Improving a Modelled Antibody Fv Against a MazF Family Regulator

The target was a MazF family transcriptional regulator from Kocuria sp. WN036.

Target sequence: MGGLRLPAEFVRGAVFLADLGGGKRPWIVVSNNHRNRSLDNVAAVKVTTTAKYTSLATVVTLPEGECISGYVRCDSLTMIYKDEFDRHLGGLGRQTMAEVAEGLKAALSLS

Starting heavy (HC) and light (LC) chains, each numbered sequentially: VH: EVQLQESGPSLVKPSQTLSLTCSVTGDSITDDLWSWIRKFPGNKLEYMGYIFLEGRISYHPSLKSRISITRDTSKNQYYLQLNSVTTEDTATYYCASLGDDVWGAGTTVTVSS VL: DIVLTQSPATLSVTPGDSVSLSCRASQSVYNFLHWYQQKSHESPRLLIKYAKYLESGIPSRFSGSGSGTDFTLSINSVETEDFGMYFCQQTFLFPFTFGGGTKLEIK

In silico complex, binder last:
Amino acid sequence: MGGLRLPAEFVRGAVFLADLGGGKRPWIVVSNNHRNRSLDNVAAVKVTTTAKYTSLATVVTLPEGECISGYVRCDSLTMIYKDEFDRHLGGLGRQTMAEVAEGLKAALSLS
Amino acid sequence: EVQLQESGPSLVKPSQTLSLTCSVTGDSITDDLWSWIRKFPGNKLEYMGYIFLEGRISYHPSLKSRISITRDTSKNQYYLQLNSVTTEDTATYYCASLGDDVWGAGTTVTVSS
Amino acid sequence: DIVLTQSPATLSVTPGDSVSLSCRASQSVYNFLHWYQQKSHESPRLLIKYAKYLESGIPSRFSGSGSGTDFTLSINSVETEDFGMYFCQQTFLFPFTFGGGTKLEIK
């Protein structure tokens, strides 16, 4: 599937599968939408199944009812090319994205 | 190519557990996202939930307290359990892989005394 | 939950007519909106994905447009095999939801 770009809009809060060499993982787009529309890549953070370190401010537990379950590792910020995504999984709600934003602030030492 | 087929009882009594099986054949599974969807009388469709990747699940919030989606990779099957059914659970149940646009034929389940 | 409102509920047309079916979302779903056809006694069949992209094997008389909250499925020159139910579905926010459907019926 690697040569075809998904027809999905790569918007902030959207969740996609990508395999960057270590197996397929869900990634959440966290870059702003002006950038997302203009460039061929996005900034994203991964979602893991491992509950390790869930007390850290950089780890967000996805609430029940979201399109995926797991733990968002806000310190896993990665630039991913749009053609590296192979499947859309859904999007996260506004409250969840606010929590992810707080996790990103913690990961990057922003106030 | 991927093919899905639902199996299970066509009649279930109120308060019992509805159990359905989806048998999956084929080797062209690109997304690993395995869903249950139901269509009520009157043509209303409801996305019930799915099982994904290493067993990640997501359930419709209104069903969360009584739904379970599981799988058995050795049988290439995944399952729906819906506890404490009422007549409002009467519907045609589909298993589906939405990424590949592959749906089972559907199985009609009636919940009646 | 995101509500998808489809209109009209029923369209009565003669083969050869061109029609448009509406789907409106209660909040933006960007382009994560898909169109399905379902004929009697059949499973739903995907026609259009991501608002406007025609699925492989679907006739070119079908097309989709829209973004955000307002979406349209168009059928240019309806054929007899096109009669049936049409549903839109959003896959942006979980739970994913379907519209209530538009019945396309003969005249």

All structures and binding outcomes described here were computed, not measured.

The first step was LC Y30S+N31G+F32V+F92Y. LC Tyr30, Asn31 and Phe32 together covered target Pro7, Ala8, Glu9, Val11 and His88, while LC Phe92 lay against target Val11, Ala14 and Gly91. The variant was a much poorer predicted binder, and the starting design remained the current lead. No reliable complex emerged. Shrinking three neighboring side chains probably removed too much packing, along with the hydrogen bonds from LC Asn31 to the target backbone.

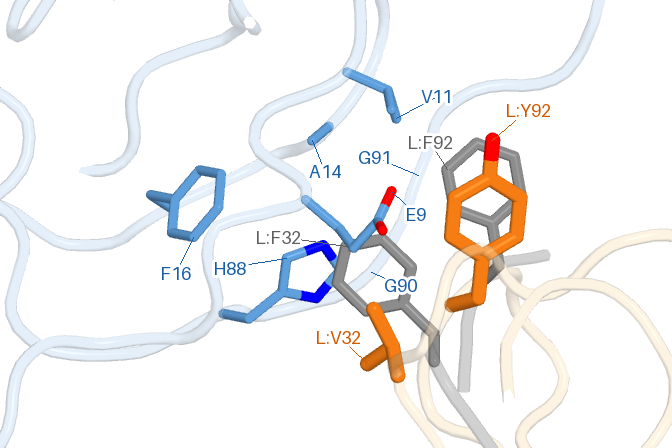
LC F92Y and F32V near target Glu9, Val11, His88 and Gly91, with old side chains gray, new ones orange and target residues blue. Dashes in these pictures mark polar contacts in a single prediction; the text counts only contacts that most of the models share.

Next came HC R56Q with LC F96L. HC Arg56 rested on target Pro26 and Thr49 and hydrogen-bonded to the backbone of target Val47 and Ser69; LC Phe96 met target Gly90. The pair was predicted to weaken binding. HC Gln56 kept only target Thr49, and LC Leu96 found no stable partner, although LC Leu93 picked up target Gly91. Lost contact at either site could account for the decline.

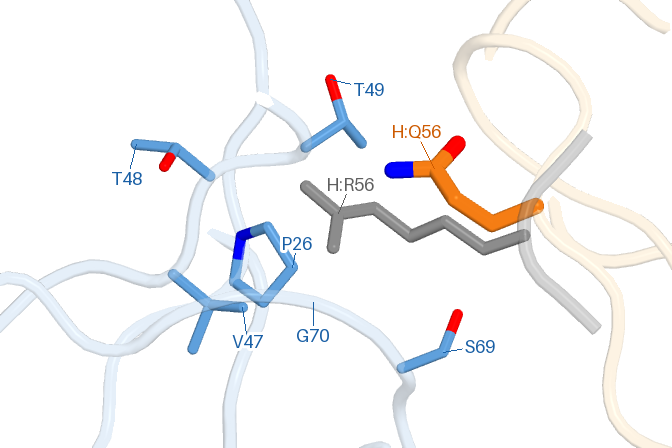
HC R56Q beside target Pro26, Val47, Thr49 and Ser69.

The third step combined HC Y50W+F52Y+L53Y with LC Y50R. HC Tyr50 hydrogen-bonded to the backbone of target Cys67, HC Phe52 touched target Leu17 and Leu89, and HC Leu53 touched target Pro26. LC Tyr50 lay over target Pro7 and Ala8. These swaps were expected to reduce affinity sharply, and the binder's placement became uncertain. Three larger side chains may have crowded CDR-H2, and arginine may have been ill suited to the nonpolar proline and alanine.

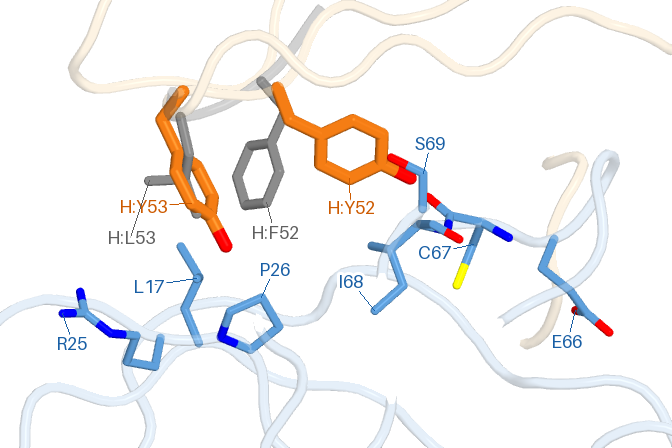
HC L53Y and F52Y, overlaid on the earlier design's pose, near target Leu17, Pro26 and Cys67.

HC Y50F was then tried with LC L93Y+F96L. The original residues contacted target Cys67, Leu92 and Gly90, respectively. The combination was predicted to be deleterious. Lacking a hydroxyl, HC Phe50 only grazed target Cys67; HC Ser58 also lost its hydrogen bond to that residue, and HC Phe52 left target Leu89. LC Leu96 again had no steady contact. These losses apparently outweighed the added reach of LC Tyr93 to target Gly93.

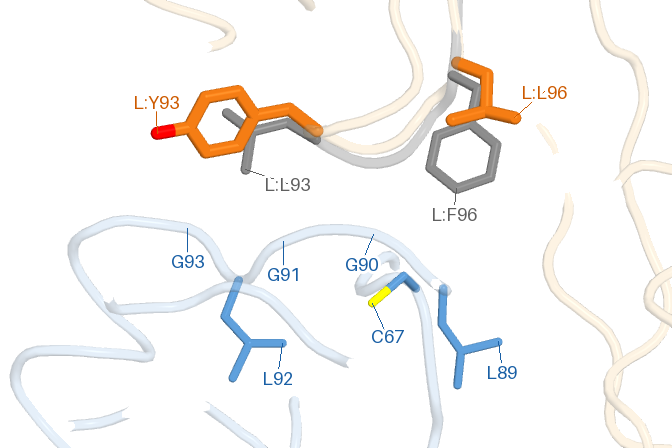
LC L93Y and F96L near target Cys67, Gly90, Leu92 and Gly93.

The fifth step joined HC D31R+Y50M to LC Y50R+Y53H. HC Asp31 sat at the edge of target Arg87, HC Tyr50 bonded to target Cys67, and the two LC tyrosines shared target Pro7. Affinity was expected to fall steeply, and the complex could not be modelled with confidence. Aromatic rings pack well against proline, so replacing both LC tyrosines was a plausible cause, as was putting a positive charge near target Arg87.

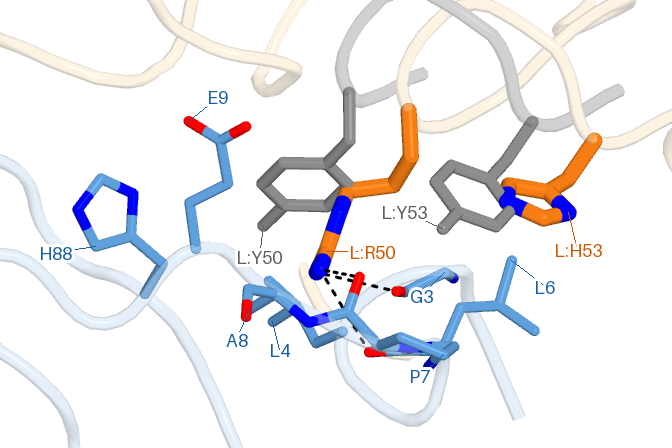
LC Y50R and Y53H near target Pro7, Ala8 and His88.

In LC Y50L+F94A, the outgoing tyrosine had covered target Pro7 and Ala8, and the phenylalanine had covered target Glu66 and Cys67. The result was a far poorer predicted binder. LC Leu50 held target Ala8 but not Pro7, and LC Asn31 slipped off target Ala8. LC Ala94 kept both its partners, though a methyl group presumably buried much less of their surface than a ring had.

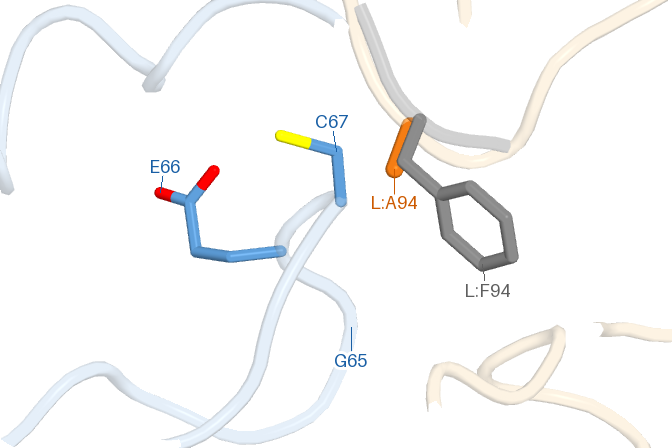
LC F94A beside target Gly65, Glu66 and Cys67.

The seventh step was HC D31Q with LC Y50L+Y53K+L93E. HC Asp31 skirted target Arg87, the LC tyrosines flanked target Pro7, and LC Leu93 met target Leu92. This set was predicted to weaken binding greatly and gave no dependable structure. Loss of the rings around the proline may have contributed, as may a carboxylate placed against a leucine.

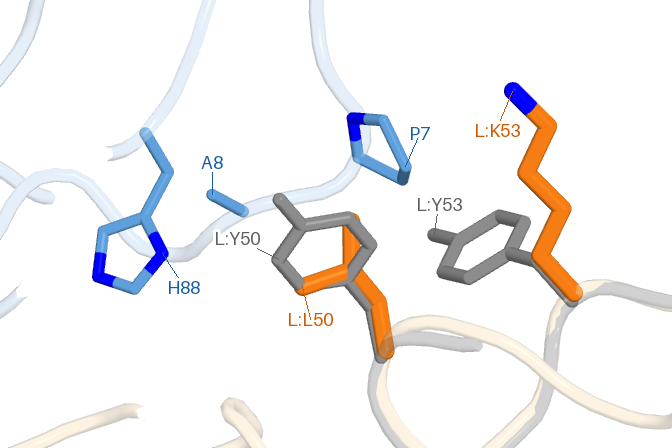
LC Y50L and Y53K, overlaid on the earlier design's pose, near target Pro7, Ala8 and His88.

LC Y30W+F32Y followed in CDR-L1, where Tyr30 touched target Glu9 and Val11, and Phe32 touched target Ala8 and His88. The pair was expected to enhance affinity and became the current lead. LC Trp30 kept the same partners. LC Tyr32 preserved the phenylalanine's contacts while adding packing against target Glu9 and a hydrogen bond to its backbone. The new hydroxyl offered the simplest explanation, although neither swap was tested alone.

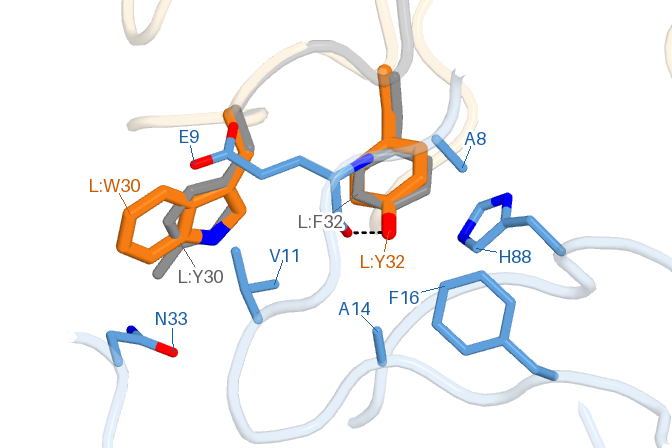
LC F32Y and Y30W near target Ala8, Glu9, Val11 and His88.

The ninth step, LC L93A+F96L, altered CDR-L3. In the current lead, LC Leu93 contacted target Leu92, and LC Phe96 contacted target Cys67. The swaps were predicted to be strongly deleterious, and no convincing binding arrangement was found. Trimming both hydrophobic side chains probably left the loop too little surface to seat against the target.

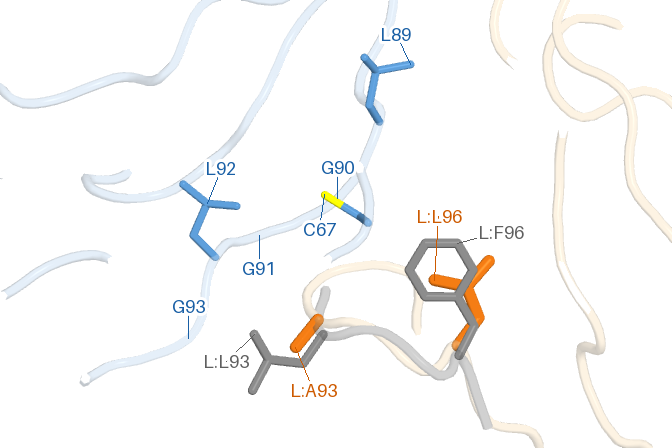
LC L93A and F96L near target Cys67, Gly90 and Leu92.

HC L33S with LC L93G replaced leucines that lay against target Leu89 and Leu92, respectively. This variant was a poorer predicted binder than the current lead. HC Ser33 merely brushed target Arg87, and LC Gly93 scarcely reached target Gly91. The loss of hydrophobic packing between leucines was the likely cost.

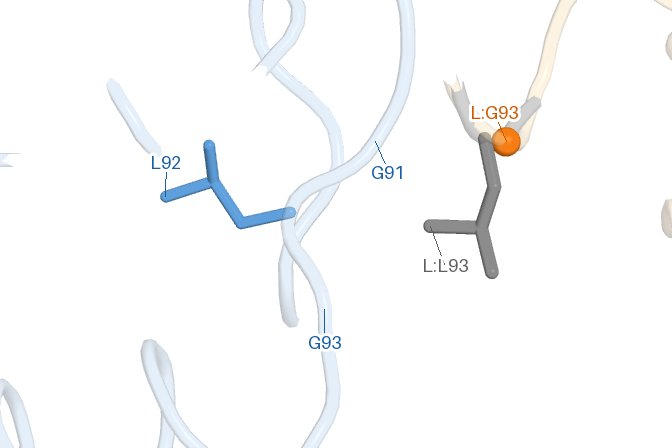
LC L93G beside target Gly91, Leu92 and Gly93.

The eleventh step paired HC R56M with LC W30Y+T91S, returning LC position 30 to tyrosine. HC Arg56 touched target Pro26 and bonded to the backbone of target Ser69. LC Trp30 covered target Glu9 and Val11, while LC Thr91 made only glancing contact with target His88 and Gly90. The set was predicted to strengthen binding and was carried forward as the current lead. HC Met56 lay against target Pro26 and Thr49, LC Tyr30 kept the tryptophan's partners, and the backbone of LC Ser91 hydrogen-bonded to target His88. Elsewhere, HC Asp31 formed a salt bridge with target Lys24, and HC Asp32 reached target Arg87. Methionine may have suited this partly nonpolar site better than the polar glutamine tried earlier, but the credit could not be divided among the swaps.

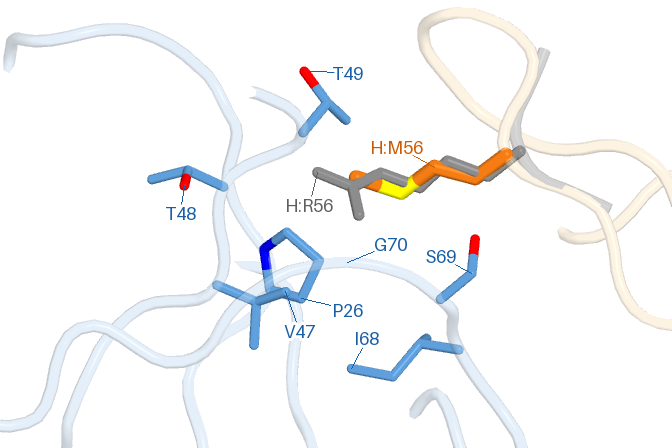
HC R56M beside target Pro26, Val47, Thr49 and Ile68.

HC F52R was next combined with LC F94M. The HC ring had met target Leu89, and the LC ring had spanned target Gly65, Glu66 and Cys67. A large reduction in affinity was expected. HC Arg52 touched target Cys67 instead of Leu89, LC Met94 lost target Gly65, and the new contacts of HC Asp31 and Asp32 disappeared. A charged group was probably a poor match for the hydrophobic patch, and methionine may have covered its site less fully than a flat ring.

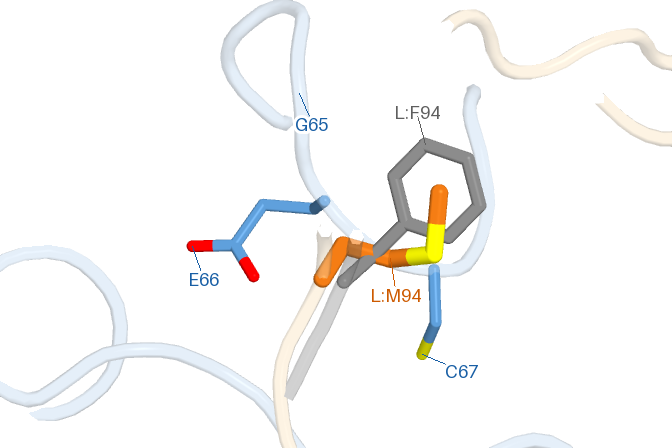
LC F94M beside target Gly65, Glu66 and Cys67.

The thirteenth step was HC L33I+F52L+S58A with LC F92G. HC Leu33 only skimmed target Leu89, HC Phe52 rested on it, and HC Ser58 bonded to the backbone of target Glu66. LC Phe92 covered target Val11, Ala14 and Gly91 and shared a backbone hydrogen bond with that glycine. This proved a better predicted binder and became the current lead. HC Ile33 engaged target Arg87 and Leu89, HC Leu52 met target Leu17 and Ile68, and HC Ala58 touched target Cys67. HC Tyr50 gained target Leu89, and HC Leu53 gained target Arg25 and Pro26. LC Gly92 retained just the backbone bond. A closer hydrophobic fit across the HC seemed to outweigh the missing ring and the loss of the salt bridge from HC Asp31 to target Lys24.

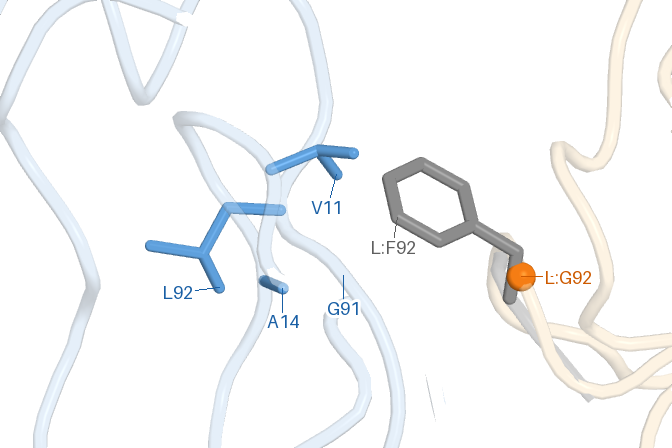
LC F92G beside target Val11, Ala14 and Gly91.

HC I33T+E54D+I57T was then joined with LC S91D. HC Ile33 contacted target Arg87 and Leu89, and HC Glu54 made a salt bridge to target Arg25 and a hydrogen bond to target Thr49. HC Ile57 packed against target Ser69 and bonded to it through the backbone, while LC Ser91 lay loosely along target residues 88 to 91. The swaps were predicted to be deleterious. All four new residues made only marginal contact, and HC Tyr50, Leu52 and Leu53 each lost packing. Aspartate was probably too short to reach target Arg25, and the threonines offered less nonpolar surface than isoleucine.

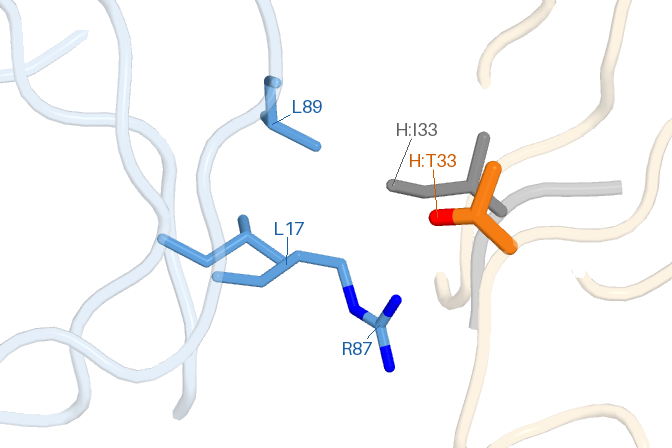
HC I33T beside target Leu17, Arg87 and Leu89.

The fifteenth step was LC Y50S+L93V+F94L+F96L. LC Tyr50 now covered target Pro7, Ala8 and His88 and hydrogen-bonded to the histidine. LC Leu93 lightly touched target residues 91 to 93, and the two phenylalanines together covered target Glu66, Cys67 and Gly90. Binding was predicted to weaken severely, with no trustworthy model of the complex. Removing three rings at once likely stripped away much of the LC's contact surface.

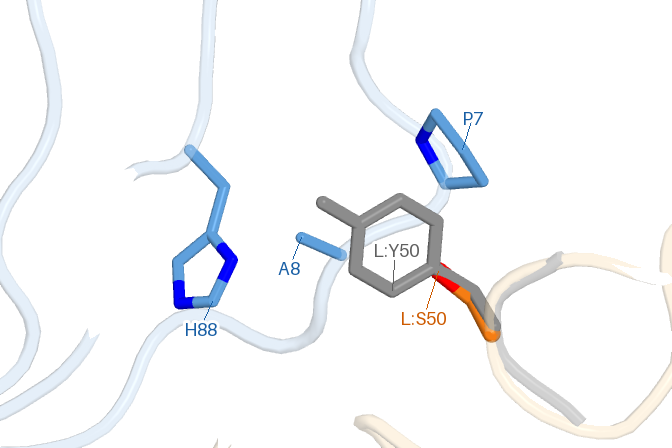
LC Y50S, overlaid on the earlier design's pose, near target Pro7, Ala8 and His88.

HC I33T was then paired with LC Y50K, replacing the isoleucine on target Arg87 and Leu89 and the tyrosine on target Pro7, Ala8 and His88. The variant was a much poorer predicted binder, and its position on the target was unresolved. HC I33T had earlier been part of a milder decline, so suspicion fell on the lysine, which could not supply a flat ring. The differing companion swaps left that uncertain.

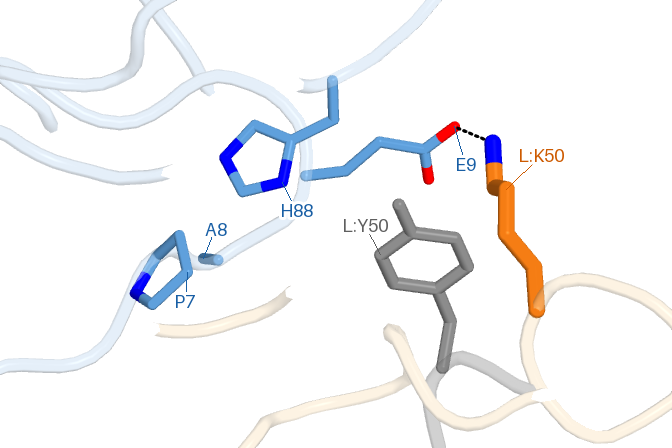
LC Y50K near target Pro7, Ala8, Glu9 and His88.

The best design overall came from the thirteenth step and carried HC L33I+F52L+R56M+S58A and LC F32Y+T91S+F92G. It was a far better predicted binder than the start, with a confidently modelled interface.

Final sequences: VH: EVQLQESGPSLVKPSQTLSLTCSVTGDSITDDIWSWIRKFPGNKLEYMGYILLEGMIAYHPSLKSRISITRDTSKNQYYLQLNSVTTEDTATYYCASLGDDVWGAGTTVTVSS VL: DIVLTQSPATLSVTPGDSVSLSCRASQSVYNYLHWYQQKSHESPRLLIKYAKYLESGIPSRFSGSGSGTDFTLSINSVETEDFGMYFCQQSGLFPFTFGGGTKLEIK

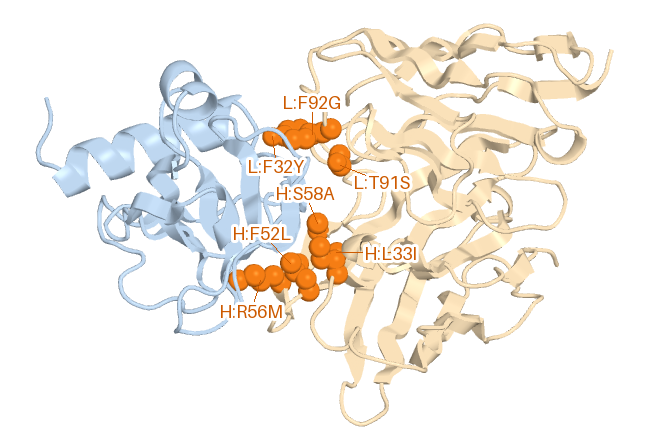
The whole final complex, with the target pale blue, the binder pale orange and side chains that differ from the start shown as orange spheres.

On the LC, the predictions favored aromatic cover for target Pro7, Ala8, Glu9, Val11 and His88. This came from Tyr30, Tyr32, Tyr50 and Tyr53, with Asn31 and Tyr32 hydrogen-bonding to the target backbone. They also favored Phe94 and Phe96 over the surface formed by target Glu66, Cys67 and Gly90, and keeping Leu93. LC position 92 could be as small as glycine, which kept the backbone bond to target Gly91.

On the HC, the predictions favored aliphatic side chains: Ile33 at target Arg87 and Leu89, Leu52 at target Leu17 and Ile68, Leu53 and Met56 around target Pro26, and Ile57 and Ala58 at target Ser69 and Cys67. HC Tyr50 supplied a hydrogen bond to the backbone of target Cys67, while HC Asp32, Glu54 and Lys64 formed salt bridges with target Arg87, Arg25 and Glu64, respectively.

The predictions disfavored every variant that replaced either chain's Tyr50 or LC Tyr53, Leu93, Phe94 or Phe96. The same held for a small polar residue at HC position 33 and arginine at HC position 52. Because swaps always came in groups, these preferences were inferences from combinations, and no single position was tested in isolation.